Side-chain replacements in a nanobody against a bacterial Ig-like domain

A cysteine, the only one in the target chain, lies on a strand in a site rich in threonine and alanine and edged by aspartate-bearing loops. The target is a bacterial Ig-like domain-containing protein from Bacteroidota, possibly one domain of the full protein, and the binder is a nanobody. Every structure and effect on binding described here comes from computation, not experiment.

Target: MWIKKNADGSSNSFNFTPPSGSAAQVKEVLFPIAEVQVPAYAATLAVTIKQMETFLQPATLTGAVTINVTVDAQVTPGAKLHLKLTADGTQCIATIGTGFDAAAPDLTVAISSTVFKSYTYDGTAFVPS

Starting nanobody: QVQLVESGGGLVQPGGSLRLSCAASGSGLKMSYTGWYRQAPGEQRESVASMDSDGNTNYADSVKGRFTISRDNAKNTVALQMNSLKPEDTAVYYCHANIPLGRLKYDYWGQGTQVTVSS

The two are predicted to dock like this:
Amino acid sequence: MWIKKNADGSSNSFNFTPPSGSAAQVKEVLFPIAEVQVPAYAATLAVTIKQMETFLQPATLTGAVTINVTVDAQVTPGAKLHLKLTADGTQCIATIGTGFDAAAPDLTVAISSTVFKSYTYDGTAFVPS
Amino acid sequence: QVQLVESGGGLVQPGGSLRLSCAASGSGLKMSYTGWYRQAPGEQRESVASMDSDGNTNYADSVKGRFTISRDNAKNTVALQMNSLKPEDTAVYYCHANIPLGRLKYDYWGQGTQVTVSS
């Protein structure tokens, strides 16, 4: 019996018998885990997506931002990225940049407002959900 | 193959004006996002002005009413008109563009042009 502990304290278990001589087929069954990233405001944010579900919540925007993402090798098609953008004293434009589908629109975050947007990774780019 | 080239920087007295220009090279370009950033010695690079693909603009509070961003899509250029310059505006100014090529977007930066405001 195989047991995997997740970072959130939950457990996963599975039981299987691999074919003879196929040690490479004996592997952990991994459940998706979520991560929360809270980068400080910068005019350009370079974010690495490491999990199959990511909540990206940059610090309050004080100006325009370009959001560029890179995907680690363990992230496969179907991964979710949930973006939360907050502006306070000024309207801010968030450019949805590298790592996203070219058709993904930029986001306008109105003064004192919060915008939520979700994306699904298709193996090449994050596409608006 | 895409390059962004800034021009128009220099030395100017307080209260003066400068116009920065940024030209994008390469065939088939469509600039969807453009912006100007600046960095003074020992400081972080900060956004000064930006324009999205629909022409909506955004300005840093410190430059509102003094600076104006404009874009000429036919010439693949973006400009920053800087009026009523102050010593605090002294910095290297960088052109920034996010350009869709095929299905992906690419982020480009210019080499920078020095602006010095000094009496």
């Amino acid at each position: 019996m195989w047991i995997k502990k997740n970072a959130d304290g939950s457990s996963n278990s599975f039981n299987f018998t691999p074919p003879s001589g196929s040690a490479a087929q004996v592997k952990e069954v991994l459940f998706p885990i979520a991560e929360v990233q809270v980068p400080a405001y910068a005019a350009t944010l370079a974010v690495t997506i490491k999990q199959m579900e990511t909540f990206l919540q940059p610090a309050t925007l004080t100006g325009a931002v370009t959001i560029n993402v890179t995907v680690d090798a363990q992230v496969t098609p179907g991964a979710k990225l949930h973006l939360k953008l907050t502006a306070d004293g000024t309207q801010c434009i968030a450019t949805i940049g590298t790592g996203f589908d070219a058709a993904a629109p930029d986001l306008t975050v109105a003064i004192s407002s919060t915008v939520f947007k979700s994306y699904t990774y298709d193996g090449t780019a994050f596409v608006p959900s | 193959q895409v390059q962004l080239v800034e021009s128009g920087g220099g030395l100017v007295q307080p209260g003066g004006s400068l116009r920065l220009s940024c030209a994008a090279s390469g065939s088939g370009l469509k600039m969807s996002y453009t912006g100007w950033y600046r960095q003074a010695p020992g400081e972080q690079r900060e956004s000064v002005a930006s324009m999205d693909s629909d022409g909506n603009t955004n300005y840093a509070d410190s430059v509102k009413g003094r600076f104006t961003i404009s874009r000429d899509n036919a010439k693949n250029t973006v400009a920053l008109q800087m009026n009523s310059l102050k010593p605090e505006d002294t910095a290297v100014y960088y052109c920034h563009a996010n350009i869709p090529l095929g299905r992906l977007k690419y982020d480009y930066w210019g080499q920078g042009t020095q602006v010095t405001v000094s009496s």

Residues are numbered sequentially along each chain, not by an antibody scheme. Each variant is built on the best design so far and compared with it.

Variant 1. R103→F puts an aromatic ring in place of a positive charge in the nanobody's CDR3. The starting design has no reliable pose, so R103 has no known partners. The variant ranks lower and is dropped. Its pose is also uncertain, leaving no contacts to explain the result.

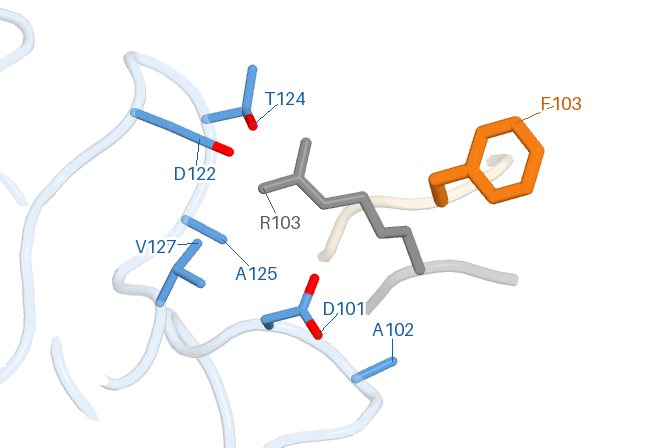
R103→F near target D101, A102 and D122, with the old side chain gray, the new one orange and target residues blue. Dashes in these pictures mark polar contacts in a single prediction; the text counts only contacts that most of the models share.

Variant 2. N58→A shortens a polar CDR2 residue, again with no dependable contacts to begin from. Predicted binding is improved, and this becomes the best design so far. A credible pose appears, with A58 resting against target C92 and I93. A methyl group probably suits this nonpolar patch better than an amide that needs hydrogen-bond partners.

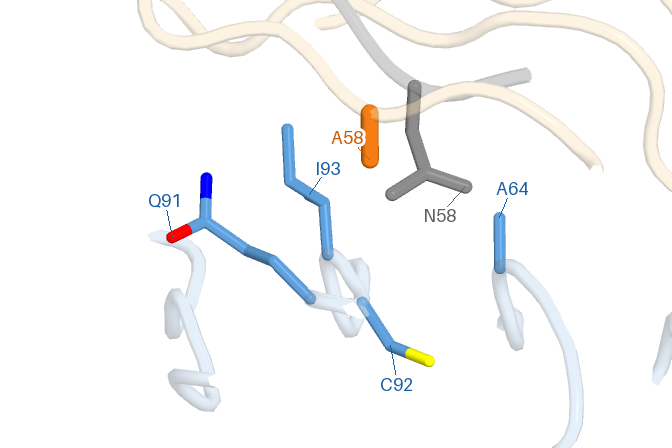
N58→A beside target Q91, C92 and I93.

Variant 3. S32→R + D107→Q changes a CDR1 serine with no steady contact and a CDR3 aspartate that hydrogen-bonds to target N68. The pair is expected to help and is kept. R32 reaches the backbone of target A102 with a hydrogen bond, while Q107 retains the N68 bond and packs against target T66. Nanobody N56 and N98 gain bonds to target T108 and the I96 backbone, respectively, though nanobody S47 loses target G63 and A64. Longer reach may matter at both positions, but neither replacement can be credited alone.

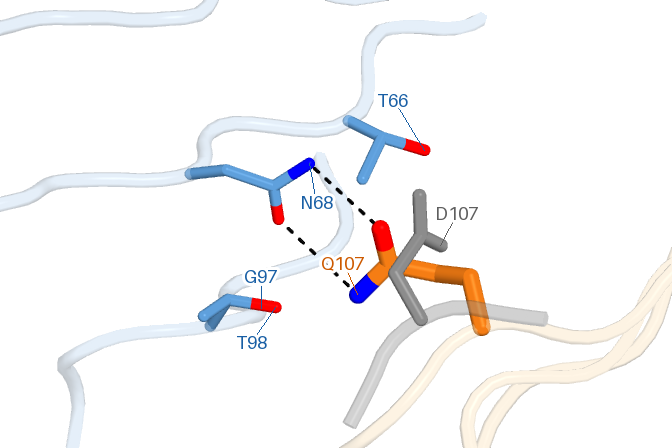
D107→Q with target T66, N68, G97 and T98.

Variant 4. P100→A removes a CDR3 proline ring that lies against target A102. The variant is a much poorer predicted binder and is discarded. A100 only grazes A102, and nanobody A58 loses its packing on target C92. In this setting, the rigid ring may help hold the binder in position.

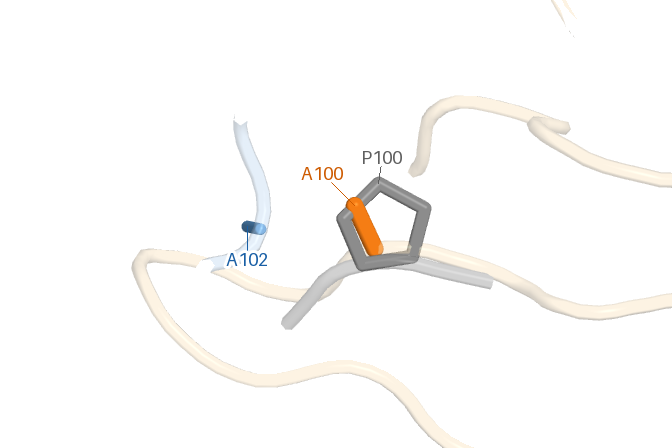
P100→A next to target A102.

Variant 5. L104→V shortens a CDR3 leucine that brushes target F100, A102, T124 and A125. This is predicted to be harmful, so leucine stays. Valine keeps only a faint touch on A102, and neighboring K105 comes away from target F100. The shorter side chain seems unable to span the gap.

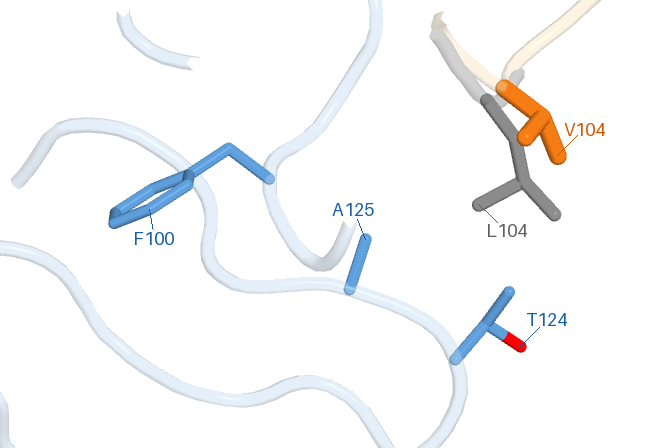
L104→V with target F100, T124 and A125.

Variant 6. A58→N restores the original amide where alanine packs on target C92 and I93. The variant ranks far lower, and A58 remains. The pose becomes unreliable again, which supports the inference that this patch wants a small, nonpolar partner.

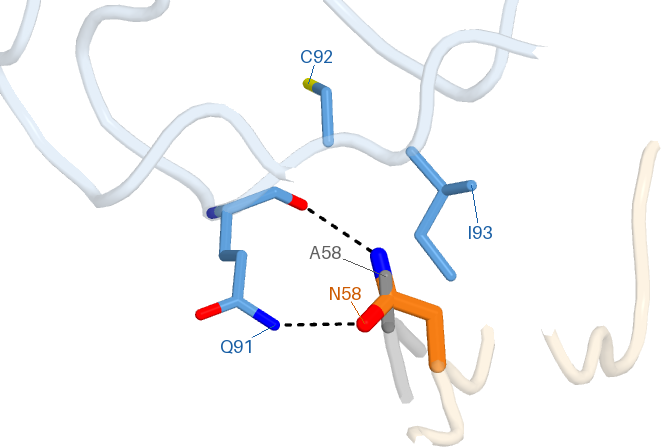
A58→N beside target Q91, C92 and I93.

Variant 7. R103→G removes an arginine that now forms salt bridges with target D101 and D122, along with a backbone-to-backbone hydrogen bond to target A102. Predicted binding is reduced, and arginine is retained. Glycine keeps the backbone bond but cannot pair with the acids, the likely cost. Nanobody R32 and N56 also lose contacts, and K105 trades packing on target F100 for A104.

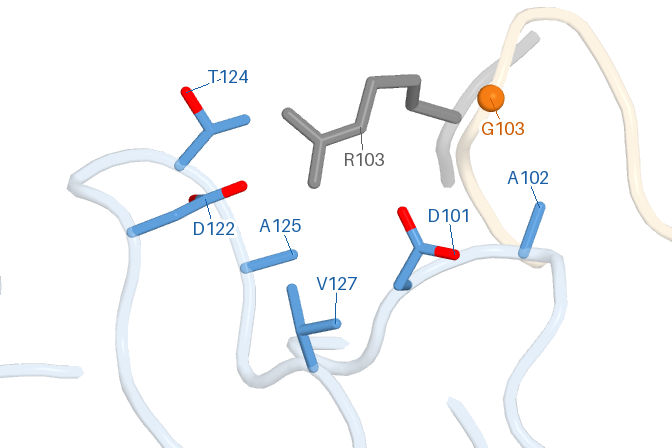
R103→G with target D101, A102, D122 and T124.

Variant 8. R103→L offers a bulky, uncharged side chain in place of the arginine bridging target D101 and D122. It is expected to hurt and is not adopted. The backbone bond to A102 survives, but both salt bridges go, as does the packing of nanobody K105 on target F100. Since neither glycine nor leucine matches arginine, charge appears to matter more than bulk.

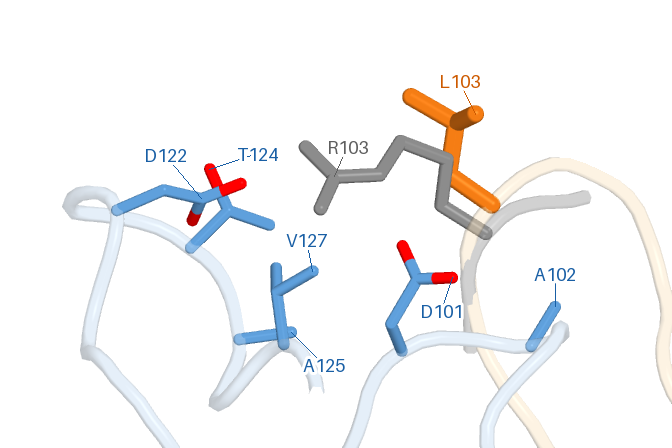
R103→L with target D101, A102, D122 and T124.

Variant 9. Y33→N + H96→F replaces a CDR1 tyrosine lying on target I93 and T95, and a CDR3 histidine that skims target T66. The result is a better predicted binder and becomes the best design so far. N33 packs against and hydrogen-bonds to target T95 and D106, while nanobody F96 lightly touches T66 and T95. The new bonds may outweigh the loss of the R32 bond and of K105's packing on target F100, although this variant cannot separate the two replacements.

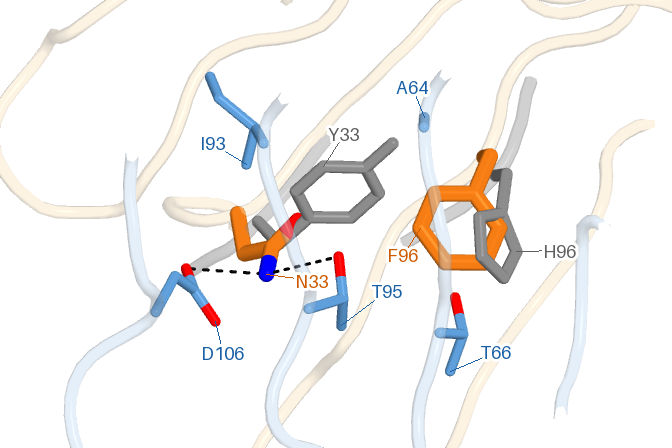
Y33→N + H96→F among target T66, I93, T95 and D106.

Variant 10. A58→Y introduces a large ring where alanine now nestles against target Q91, C92 and I93. Predicted binding is sharply reduced, so alanine stays. No trustworthy pose remains. Tyrosine is probably too big, and together with asparagine it suggests there is room for little more than a methyl group.

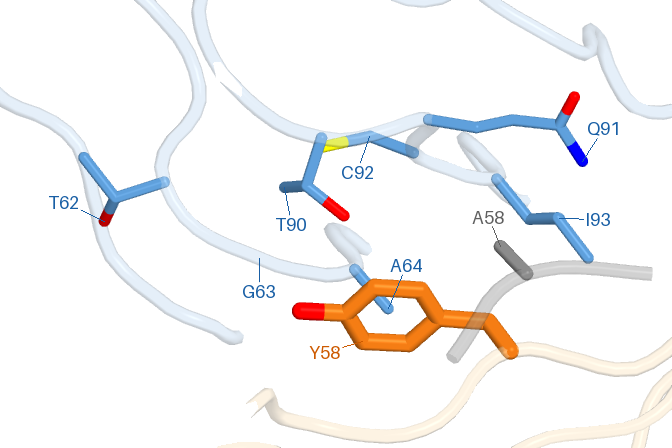
A58→Y with target A64, T90, Q91, C92 and I93.

Variant 11. T34→S takes a methyl group from a CDR1 residue that has no steady contact with the target. The replacement is predicted to be very harmful and is set aside. The pose is no longer dependable. Contacts do not explain this, though threonine may support the nanobody's own structure.

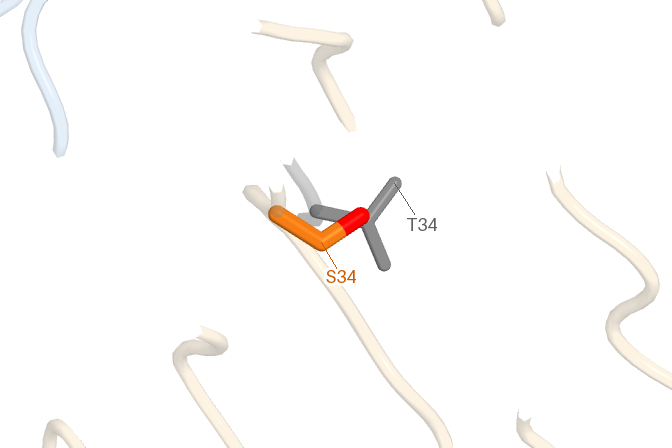
T34→S, with no target residue close enough to be drawn.

Variant 12. S50→T + N56→Q enlarges two CDR2 residues: S50 grazes target A64 and I93, and N56 packs against and hydrogen-bonds to target T108. The pair ranks much lower and is discarded. The binder loses its well-defined placement. Crowding near the strands is plausible, but either replacement, or both, could be responsible.

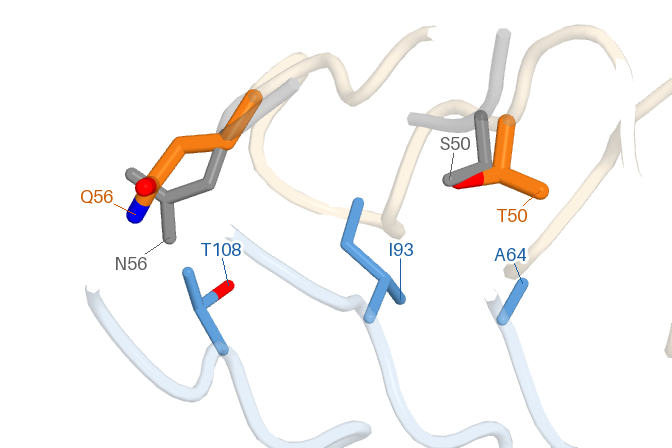
S50→T + N56→Q with target A64, I93 and T108.

Variant 13. P100→A returns, this time in a design carrying N33 and F96, where the proline only just reaches target A102. Predicted binding is improved, and the replacement is carried forward. A100 packs on A102, and nanobody R32 regains its bond to that residue's backbone. Around target D106, N33 switches to a bond through its own backbone, N98 gains a bond and nanobody D52 loses packing. The contrast with variant 4 suggests that the proline's value depends on its surroundings, and that the loop may now settle better without it.

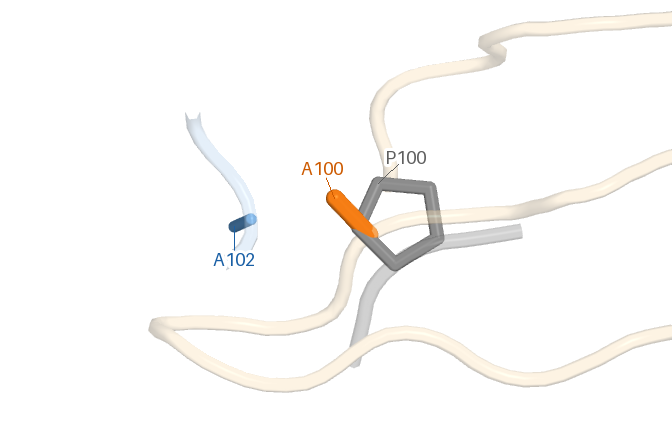
P100→A next to target A102.

Variant 14. Y59→T + R103→N alters a CDR2 tyrosine that brushes target T90 and the arginine that pairs with target D101 and D122, bonds to the A102 backbone and packs on T124. The combination is expected to hurt badly and is dropped. T59 still brushes T90, whereas N103 makes only glancing contacts. The lost salt bridges are a likely cause, given variants 7 and 8, but T59 may contribute.

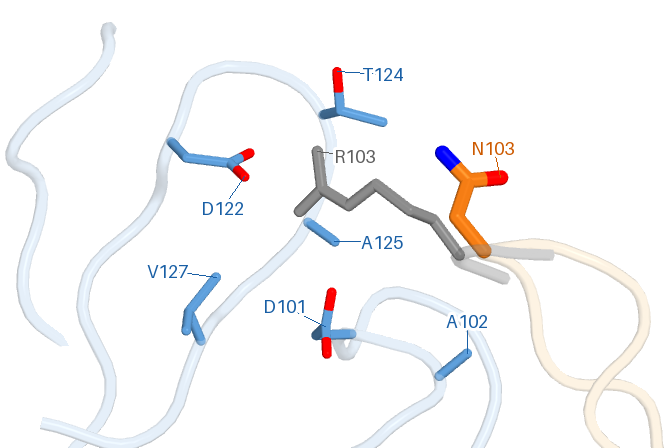
R103→N with target D101, A102, D122 and T124.

Variant 15. L104→F enlarges the CDR3 leucine, which at this stage lightly touches target A102 and T124. The variant ranks higher and takes over as the best design so far. The phenyl ring packs against T124. Taken with the valine result, this suggests that the position needs a nonpolar side chain long enough to reach the target loop.

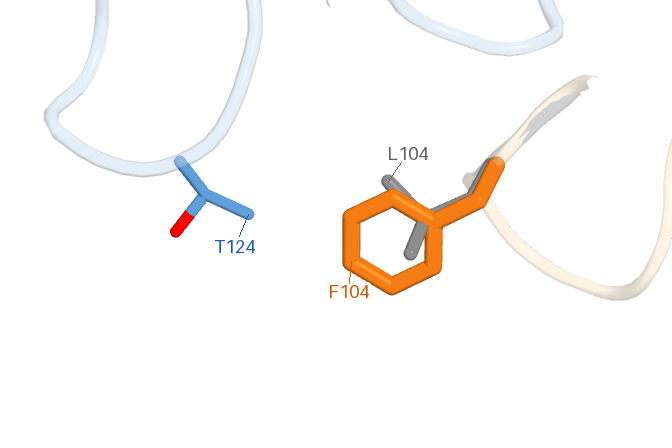
L104→F beside target T124.

Variant 16. N33→Y brings back the original tyrosine where asparagine hydrogen-bonds to target T95, packs on D106 and bonds to it through the backbone. It is a far poorer predicted binder, so N33 stays. Tyrosine lies on I93 and T95 without those bonds. Nanobody D52 gains packing, but F96 leaves target T95, N98 loses its bond to target D106, and K105 loses its bond to the target D101 backbone. This single replacement shows that asparagine matters in this design, probably by letting a polar network form.

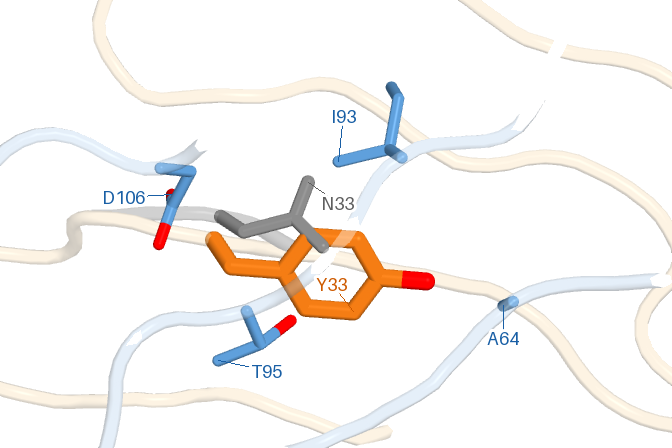
N33→Y with target A64, I93, T95 and D106.

The best design overall is variant 15, which carries S32→R + Y33→N + N58→A + H96→F + P100→A + L104→F + D107→Q. It ranks far above the start, and its interface is predicted with confidence.

Final nanobody: QVQLVESGGGLVQPGGSLRLSCAASGSGLKMRNTGWYRQAPGEQRESVASMDSDGNTAYADSVKGRFTISRDNAKNTVALQMNSLKPEDTAVYYCFANIALGRFKYQYWGQGTQVTVSS

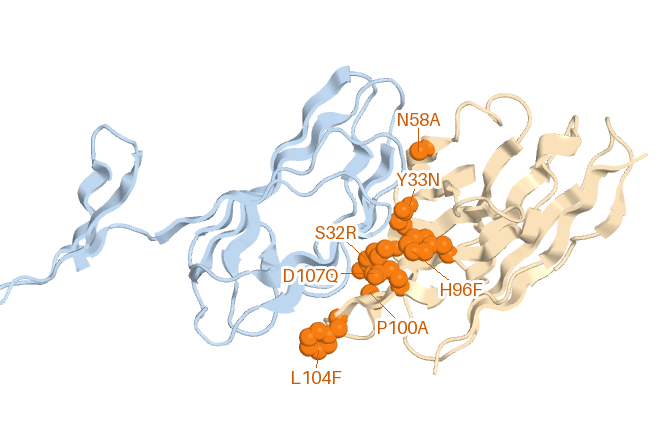
The final complex, with the target pale blue, the nanobody pale orange and side chains that differ from the start as orange spheres.

Against this target, the predictions favor a small nonpolar residue at nanobody position 58, facing target C92 and I93, and a compact amide at 33, facing target T95 and D106. They favor arginine at 103 to pair with target D101 and D122, and a large nonpolar side chain at 104 to reach target T124. Alanine is preferred at 100, but only in the later design with N33 and F96.

Other modelled contacts, not tested singly, complete the interface. Nanobody K105 bonds to the backbone of target I96, T98, D101 and A104, and N98 to target D106 and the I96 backbone. Nanobody R32 reaches target A102, F96 rests on T95, and Q107 spans T66 and N68. Nanobody N56, T57 and K64 meet target T108, Q91 and T90, respectively.

The predictions argue against an amide or large ring at 58, tyrosine at 33, an uncharged residue at 103 and shortening at 104. They also disfavor enlarging 50 and 56 together, or trimming T34, even though it makes no steady contact with the target.